Q: The target is a bacterial ERCC4 domain-containing protein.

Target sequence: MGNYTKAPDFYVIKDTREQEGYYFSAYGSCLGMVEQKLDTGDYAIQGLEDKCCIERKGCIEELAINLGKTKHAFLNEIERMKSFPHKFIILEFELSDLVNFPENSRIPEKNKAKLKITGKYMLKCLMEFQLYDDVHVLFCGNKRNGFLTVSSILKRINEMYTVGRKK

Starting nanobody, numbered sequentially like the target: QVQLQESGGGLVQPGGSLRLSCAASGSTSNIAIIGWYRQAPGKQREQVATINRNGNTYYADSVKGRFTISRDNAKNTVYLQMNSLKPEDTAVYYCNAKVLINEYYYLDSWGQGTQVTVSS

Computed backbone of the complex, before any changes:
Amino acid sequence: MGNYTKAPDFYVIKDTREQEGYYFSAYGSCLGMVEQKLDTGDYAIQGLEDKCCIERKGCIEELAINLGKTKHAFLNEIERMKSFPHKFIILEFELSDLVNFPENSRIPEKNKAKLKITGKYMLKCLMEFQLYDDVHVLFCGNKRNGFLTVSSILKRINEMYTVGRKK
Amino acid sequence: QVQLQESGGGLVQPGGSLRLSCAASGSTSNIAIIGWYRQAPGKQREQVATINRNGNTYYADSVKGRFTISRDNAKNTVYLQMNSLKPEDTAVYYCNAKVLINEYYYLDSWGQGTQVTVSS
Repeated sequence: MGNYTKAPDFYVIKDTREQEGYYFSAYGSCLGMVEQKLDTGDYAIQGLEDKCCIERKGCIEELAINLGKTKHAFLNEIERMKSFPHKFIILEFELSDLVNFPENSRIPEKNKAKLKITGKYMLKCLMEFQLYDDVHVLFCGNKRNGFLTVSSILKRINEMYTVGRKK
Repeated sequence: QVQLQESGGGLVQPGGSLRLSCAASGSTSNIAIIGWYRQAPGKQREQVATINRNGNTYYADSVKGRFTISRDNAKNTVYLQMNSLKPEDTAVYYCNAKVLINEYYYLDSWGQGTQVTVSS
């Protein structure tokens, strides 16, 4: 007979610019997914848009572009993320894929020798985001584990800002 | 795989109406969300209206009250009724579907687009 107050059910917001990604059907406390433009990030909770920011990176090549060719724009995004109390970068690849980049990438072999960016450099950048910007970097390994991780984050954030931490 | 074909675009005067159609074919049972985006020259593509499997709809603020999305499941067709059209509605309108590849992940499928021009 515990004295717990159940957290309210919630909608997940998916940013309208995301071309592929997680689909949140109605299940448990999640009422489903709605599309809305988000200024920052890919997923949020309706009514708690200012509490949590989640950025998804589907492949290592995307991250390499963000930390190389388009770094100025990506650092501006990191700066915007700092305004959120809880901020996450969800990586749908393994740490070993990053460290061994470009070995396990989709980049053609003839183009690998021309790369200016390394796995060690990318790891350095990601760790600096954790240390200086309080951004949680999570190597989820694949799309399924990325989905499960984001689902858990969103459920925990909803609980945190409604009923508080459950014992 | 899902294929989307738009129709119904054209030239119309301010205050006029148009009805866009999007016929879906292929693995249409995997469509979780379907609807309309638009892109004006020099601008980013923006969501206009969507409808999900449960019939829940979303509308951008700029079109709310003027545009209505609807669906005919028998024809696998989604419609956008556009009323009280304004010059700022001028754009290429694209049909888009969020097509599930499994229970937790989708890929976008896009139509070719249909031009809507609102001018005197």

A: The structures and binding outcomes here are all predictions, with no measured affinities behind them.

Q: The first design is L100V/E103S/L107Y in the binder's CDR3. L100 rests against target Y23, E103 grazes it, and L107 lies against target E20. What happens?

A: Computed binding goes down sharply. No reliable pose emerges, and the blame cannot be divided among the edits. The start remains the baseline.

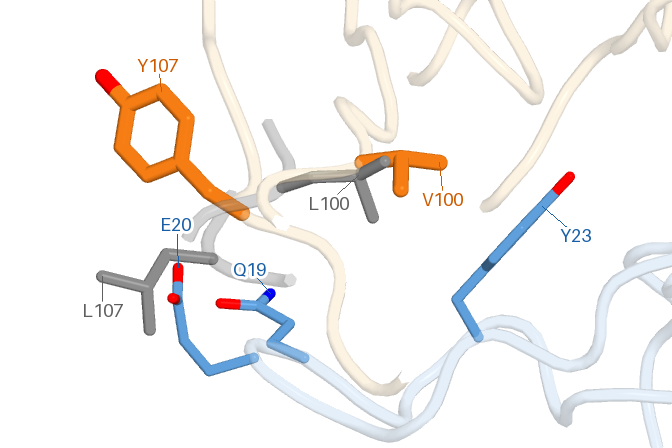
L100V and L107Y near target Q19, E20 and Y23, with old side chains gray, new ones orange and target residues blue. Dashes in these pictures mark polar contacts in a single prediction; the description keeps to bonds found in a majority of the models.

Q: What about N54E in CDR2, where the asparagine has no lasting contact with the target?

A: It is predicted to be helpful. E54 lies against target A26, perhaps thanks to its longer reach, while binder N56 and Y106 gain hydrogen bonds to target Y11 and E18 respectively. This becomes the baseline.

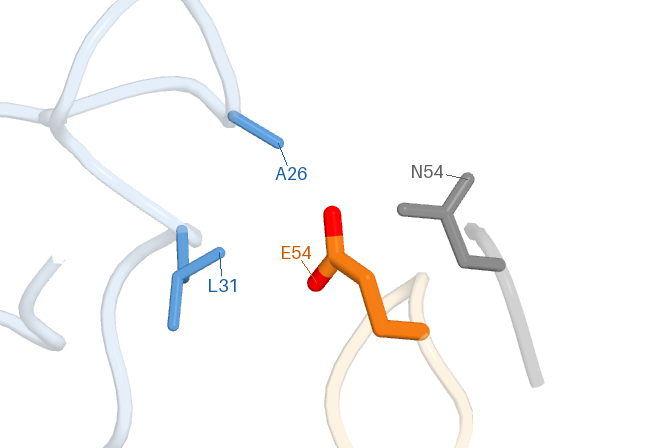
N54E with target A26 and L31.

Q: And T57I/Y105S? T57, in CDR2, makes no consistent contact. Y105, in CDR3, hydrogen-bonds to target E20, R56 and K143 and nestles against E20, G21, Y22 and K143.

A: The pair is expected to hurt badly and is dropped. I57 finds no partner, S105 keeps only a contact with K143, and binder Y106 loses its bonds to target E18. Serine is probably too short to span the tyrosine's site in this pose.

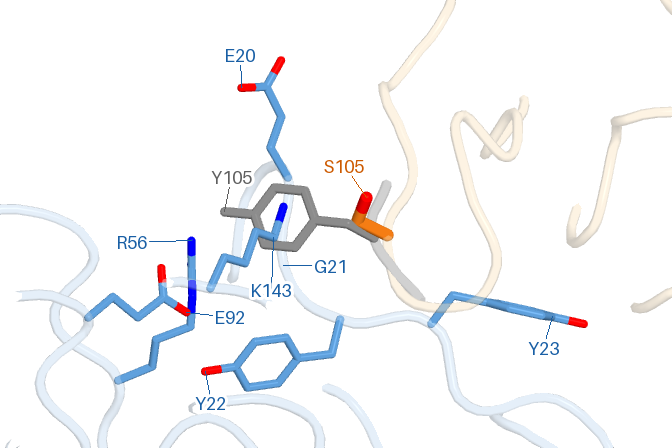
Y105S with target E20, Y22, R56 and K143.

Q: How does E54G/Y105S fare? E54 touches target A26, and Y105 holds that network around E20 and K143.

A: Computed binding falls steeply. G54 leaves A26, S105 touches only K143, and binder D108 loses its backbone bond to target Q19. Trimming contacts from two loops at once likely explains it.

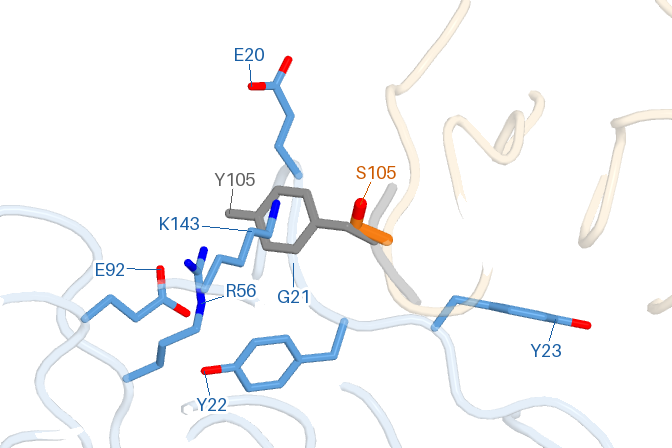
Y105S beside target E20, G21, R56 and K143.

Q: Next is R53K/Y105S, pairing the same tyrosine edit with one at a CDR2 arginine that just brushes target Y23.

A: This is predicted to be harmful. K53 makes no lasting contact, S105 again retains only K143, and binder Y106 loses bonds to target E18 and G21. The baseline stays.

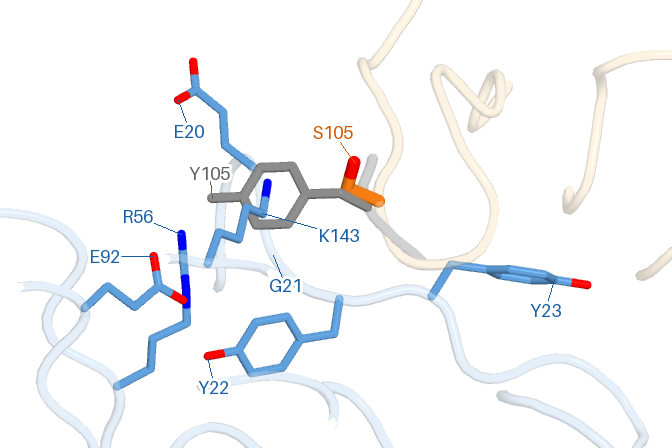
Y105S among target E20, Y22, Y23 and K143.

Q: What of L100M/Y105T/D108T? L100 sits on target Y23, Y105 bridges E20, R56 and K143, and D108 touches Q19 and pairs with its backbone.

A: Computed binding goes down a long way. M100 still meets Y23 and T108 bonds to the Q19 backbone, but T105 reaches only K143. The missing ring is a plausible cause, though the other edits may contribute.

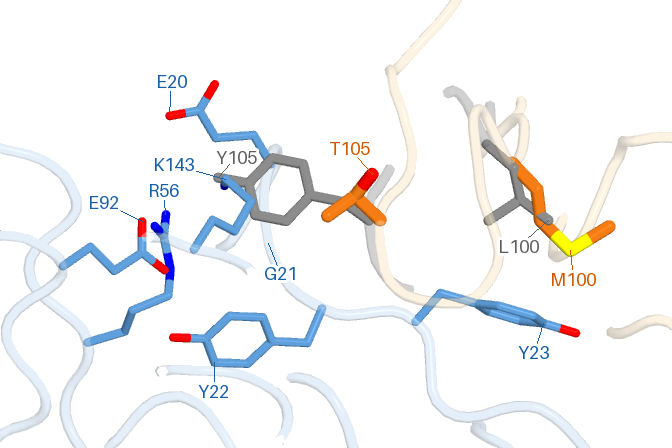
Y105T and L100M with target E20, Y23, R56 and K143.

Q: What does Y105S do alone, at that same bridging position?

A: It is expected to hurt. The bonds to target E20, R56 and K143 vanish, as do those from binder Y106 to target E18 and G21. In this pose, the tyrosine appears both to grip the target and to steady its neighbor, so it stays.

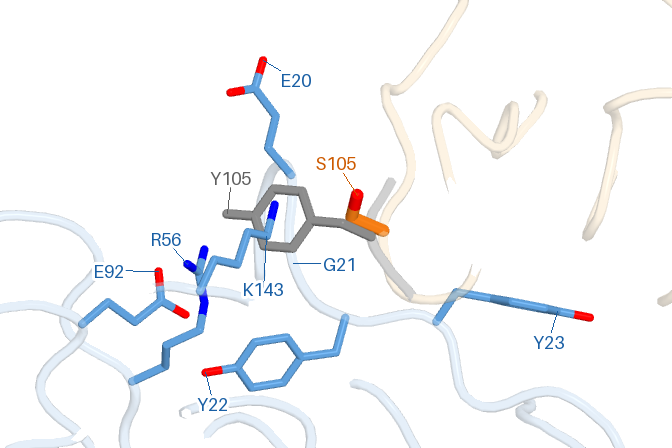
Y105S with target E20, G21, Y22, R56 and K143.

Q: Consider I33S/Y58L/Y104D. I33, in CDR1, touches target M33. Y58, in CDR2, contacts target V34 and Q36 and hydrogen-bonds to Q46. Y104, in CDR3, pairs backbones with target Y23 and leans on K143, R144 and F147.

A: The set is predicted to be very harmful, with no dependable placement of the binder. All three side chains shrink, which probably removes too much packing surface.

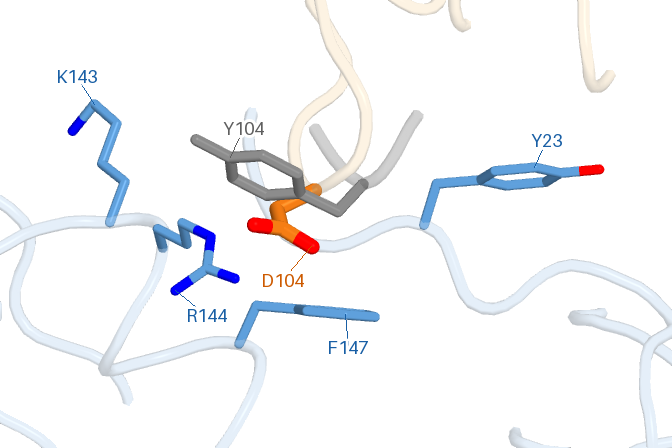
Y104D laid onto the baseline pose, near target Y23, K143, R144 and F147.

Q: And Y104H/Y106N? Y104 leans on the target's K143, R144 and F147. Y106 contacts target K14, E20, G21, Y22 and M33 and hydrogen-bonds to E18 and G21.

A: Computed binding drops heavily, and the pose becomes uncertain. Smaller, more polar residues presumably cannot cover what the two rings do, though either edit could dominate.

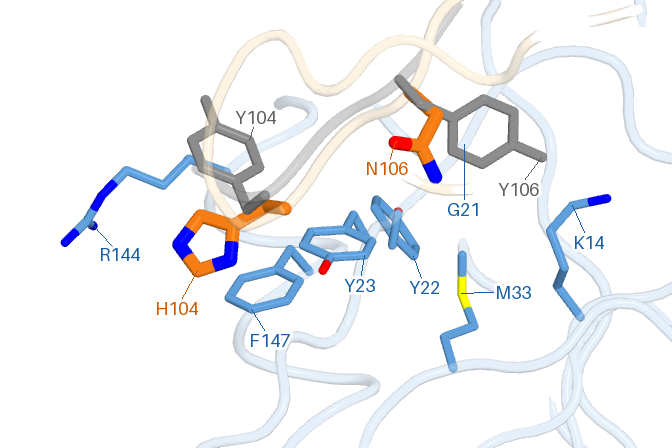
Y106N and Y104H laid onto the baseline pose, near target K14, Y22, R144 and F147.

Q: How about T57I by itself, where the threonine has no regular partner on the target?

A: Computed binding goes down. I57 has no partner either, and binder framework residue Y37 loses its bond to the backbone of target T16. The local contacts offer no clear explanation, and the baseline stands.

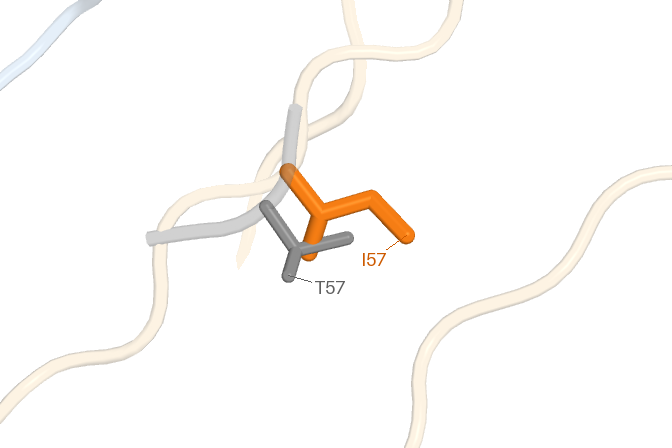
T57I, with no target residue near enough to draw.

Q: What about I33M alone, at the binder isoleucine touching target M33?

A: It is predicted to be harmless, but no better. The methionine meets target V34 and E35 instead, while binder Q47 and Y106 each lose a hydrogen bond. Gains and losses seem to cancel, and it is not kept.

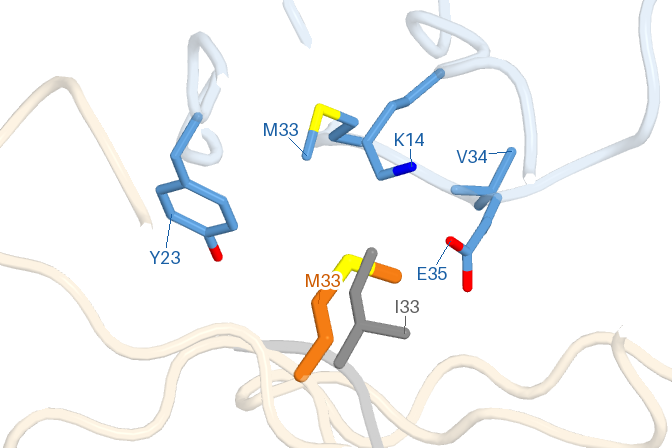
I33M with target Y23, M33, V34 and E35.

Q: Then N56W/Y58N/Y104R? N56 hydrogen-bonds to target Y11, Y58 contacts V34, Q36 and Q46, and Y104 lies against K143, R144 and F147.

A: These edits are expected to hurt severely. The binder has no convincing pose. Losing two tyrosines while adding a bulky tryptophan may disturb both CDR2 and CDR3, but no single cause can be assigned.

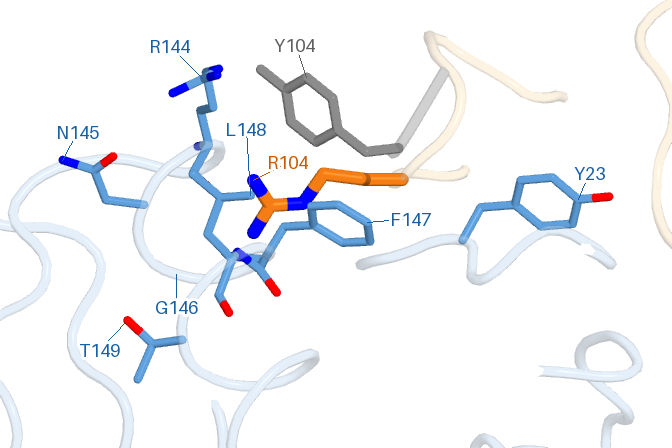
Y104R laid onto the baseline pose, near target Y23, R144 and F147.

Q: What happens with A32G/I33M/T57I? In CDR1, A32 touches target Y23 and I33 touches target M33, while T57 has no stable contact.

A: Computed binding goes up, and this becomes the baseline. The pose shifts: the G32 backbone hydrogen-bonds to target Y23, binder M33 settles against that ring, and the I57 backbone bonds to target Y11. Binder N52 and N56 gain bonds to the backbone of target L31, while contacts with T16 are lost. Glycine may allow a closer approach, but A32G is never tested alone, so the credit belongs to the combination.

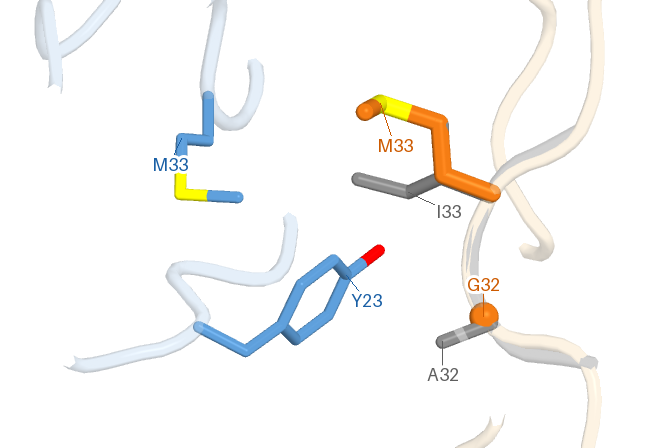
I33M and A32G with target Y23 and M33, the old binder laid onto the new pose.

Q: Now E103D/Y105S. In this baseline, E103 forms a salt bridge with target R144, and Y105 lies against target E20 and K143.

A: The pair is predicted to be helpful and is carried forward. D103 only skims target Y23 and F147, and S105 skims G21, Y23 and K143. These lighter contacts do not explain the gain. The tyrosine has already lost its hydrogen bonds in the shifted pose, which probably makes it cheaper to replace.

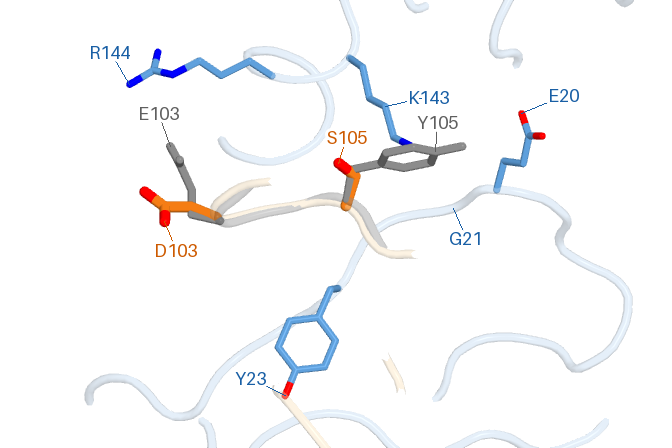
Y105S and E103D with target E20, Y23, K143 and R144.

Q: And Y106S? The tyrosine now hydrogen-bonds to target K14 and contacts target Y22, Y23 and M33.

A: Computed binding holds about level. S106 retains only the Y23 contact, so the ring seems dispensable in this pose despite all it touches. With nothing gained, the baseline keeps Y106.

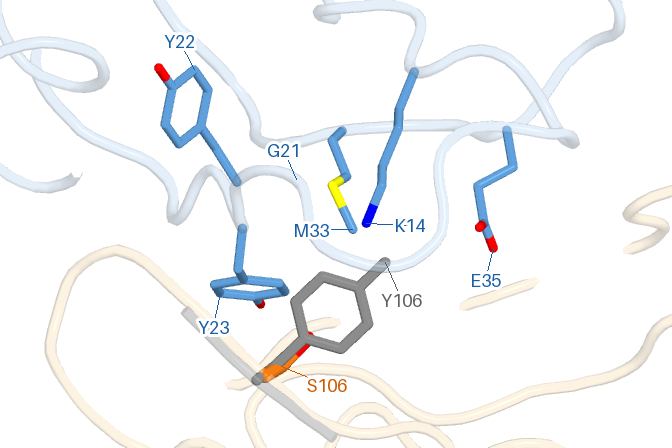
Y106S with target K14, Y22, Y23 and M33.

Q: What about Y58K/Y104S? Y58 now rests on target Y11 and V34, and Y104 still pairs with the Y23 backbone and leans on K143, R144 and F147.

A: This is predicted to be strongly harmful, leaving no trustworthy pose. Neither lysine nor serine offers a flat aromatic face, which likely matters at one or both sites.

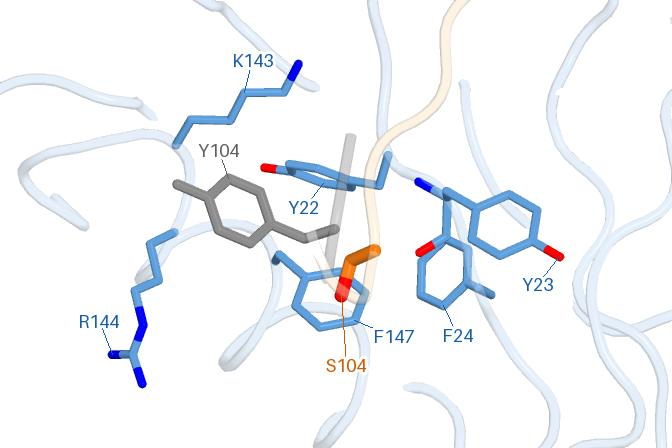
Y104S laid onto the baseline pose, near target Y23, K143, R144 and F147.

Q: How does Y104R/S105G do? Y104 has those same partners, and S105 lightly touches target G21, Y23 and K143.

A: It is expected to hurt and is not kept. R104 preserves the Y23 backbone bond and the F147 contact but leaves K143 and R144, while G105 touches what serine did. Arginine may sit poorly beside two positive residues, though glycine could also loosen the loop.

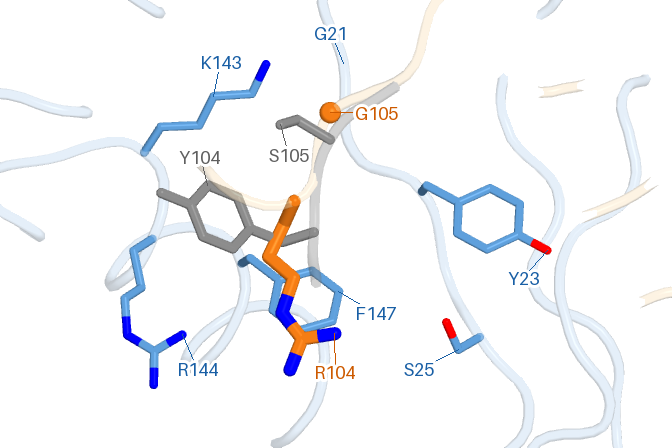
Y104R and S105G with target Y23, K143, R144 and F147.

Q: And G32P/M33L/Y106F? The binder's G32 bonds to target Y23 through its backbone, its M33 rests on Y23, and its Y106 bonds to target K14 and touches Y22, Y23 and target M33.

A: Computed binding goes down sharply. P32 and L33 still meet Y23, and F106 touches K14 without a hydrogen bond, but the pose moves and binder N52 loses its bond to target L31. Since serine is tolerated at 106, the CDR1 edits, especially the rigid proline, are the likelier cause.

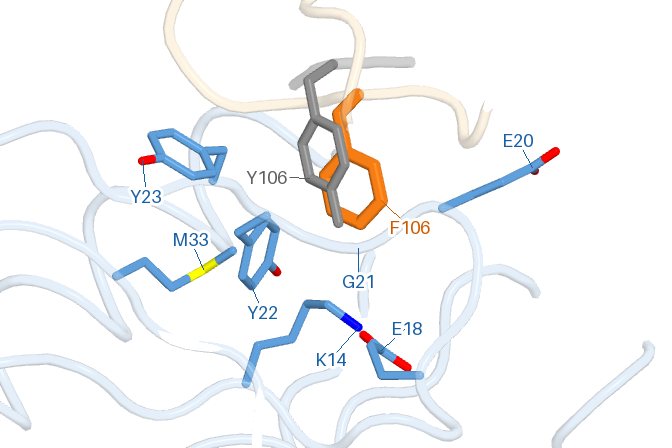
Y106F with target K14, Y22, Y23 and M33.

Q: Which design comes out best?

A: The one carrying A32G/I33M/N54E/T57I/E103D/Y105S. Its computed binding is far above the start's, with a confidently modelled interface.

Its sequence: QVQLQESGGGLVQPGGSLRLSCAASGSTSNIGMIGWYRQAPGKQREQVATINREGNIYYADSVKGRFTISRDNAKNTVYLQMNSLKPEDTAVYYCNAKVLINDYSYLDSWGQGTQVTVSS

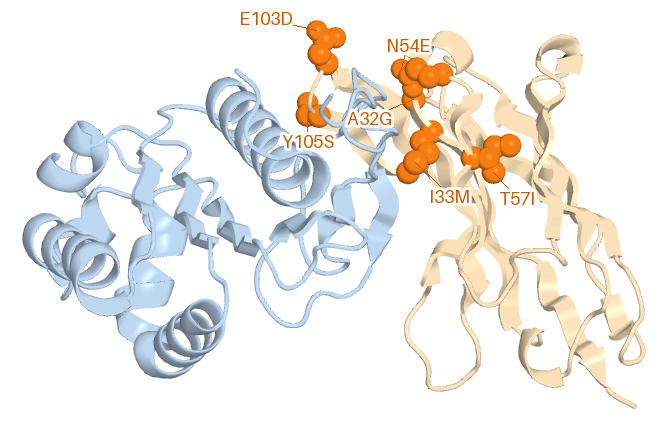
The final complex, target pale blue and binder pale orange, with side chains that differ from the start as orange spheres.

Q: What does this target want from a binder?

A: The predictions favor surrounding target Y23 with a small residue at binder position 32, hydrophobic side chains such as M33 and L100, and a backbone bond from Y104. They favor tyrosines at 104, against target K143, R144 and F147, and at 58, against Y11 and V34. Every design replacing either fares worse, though always alongside other edits.

In CDR2, the preferred model has glutamate at 54 against target A26, asparagines at 52 and 56 bonding to the L31 backbone, and the I57 backbone bonding to Y11. Target E35 takes a hydrogen bond from binder Y37 and a salt bridge from K98, neither tested by an edit.

Position 105 depends on context: tyrosine is favored while it bridges target E20, R56 and K143, and serine works with D103 after the pose shifts. Position 106 then tolerates serine too. The predictions argue against stripping several interface rings at once and, more tentatively, against proline at 32 or a charge at 104.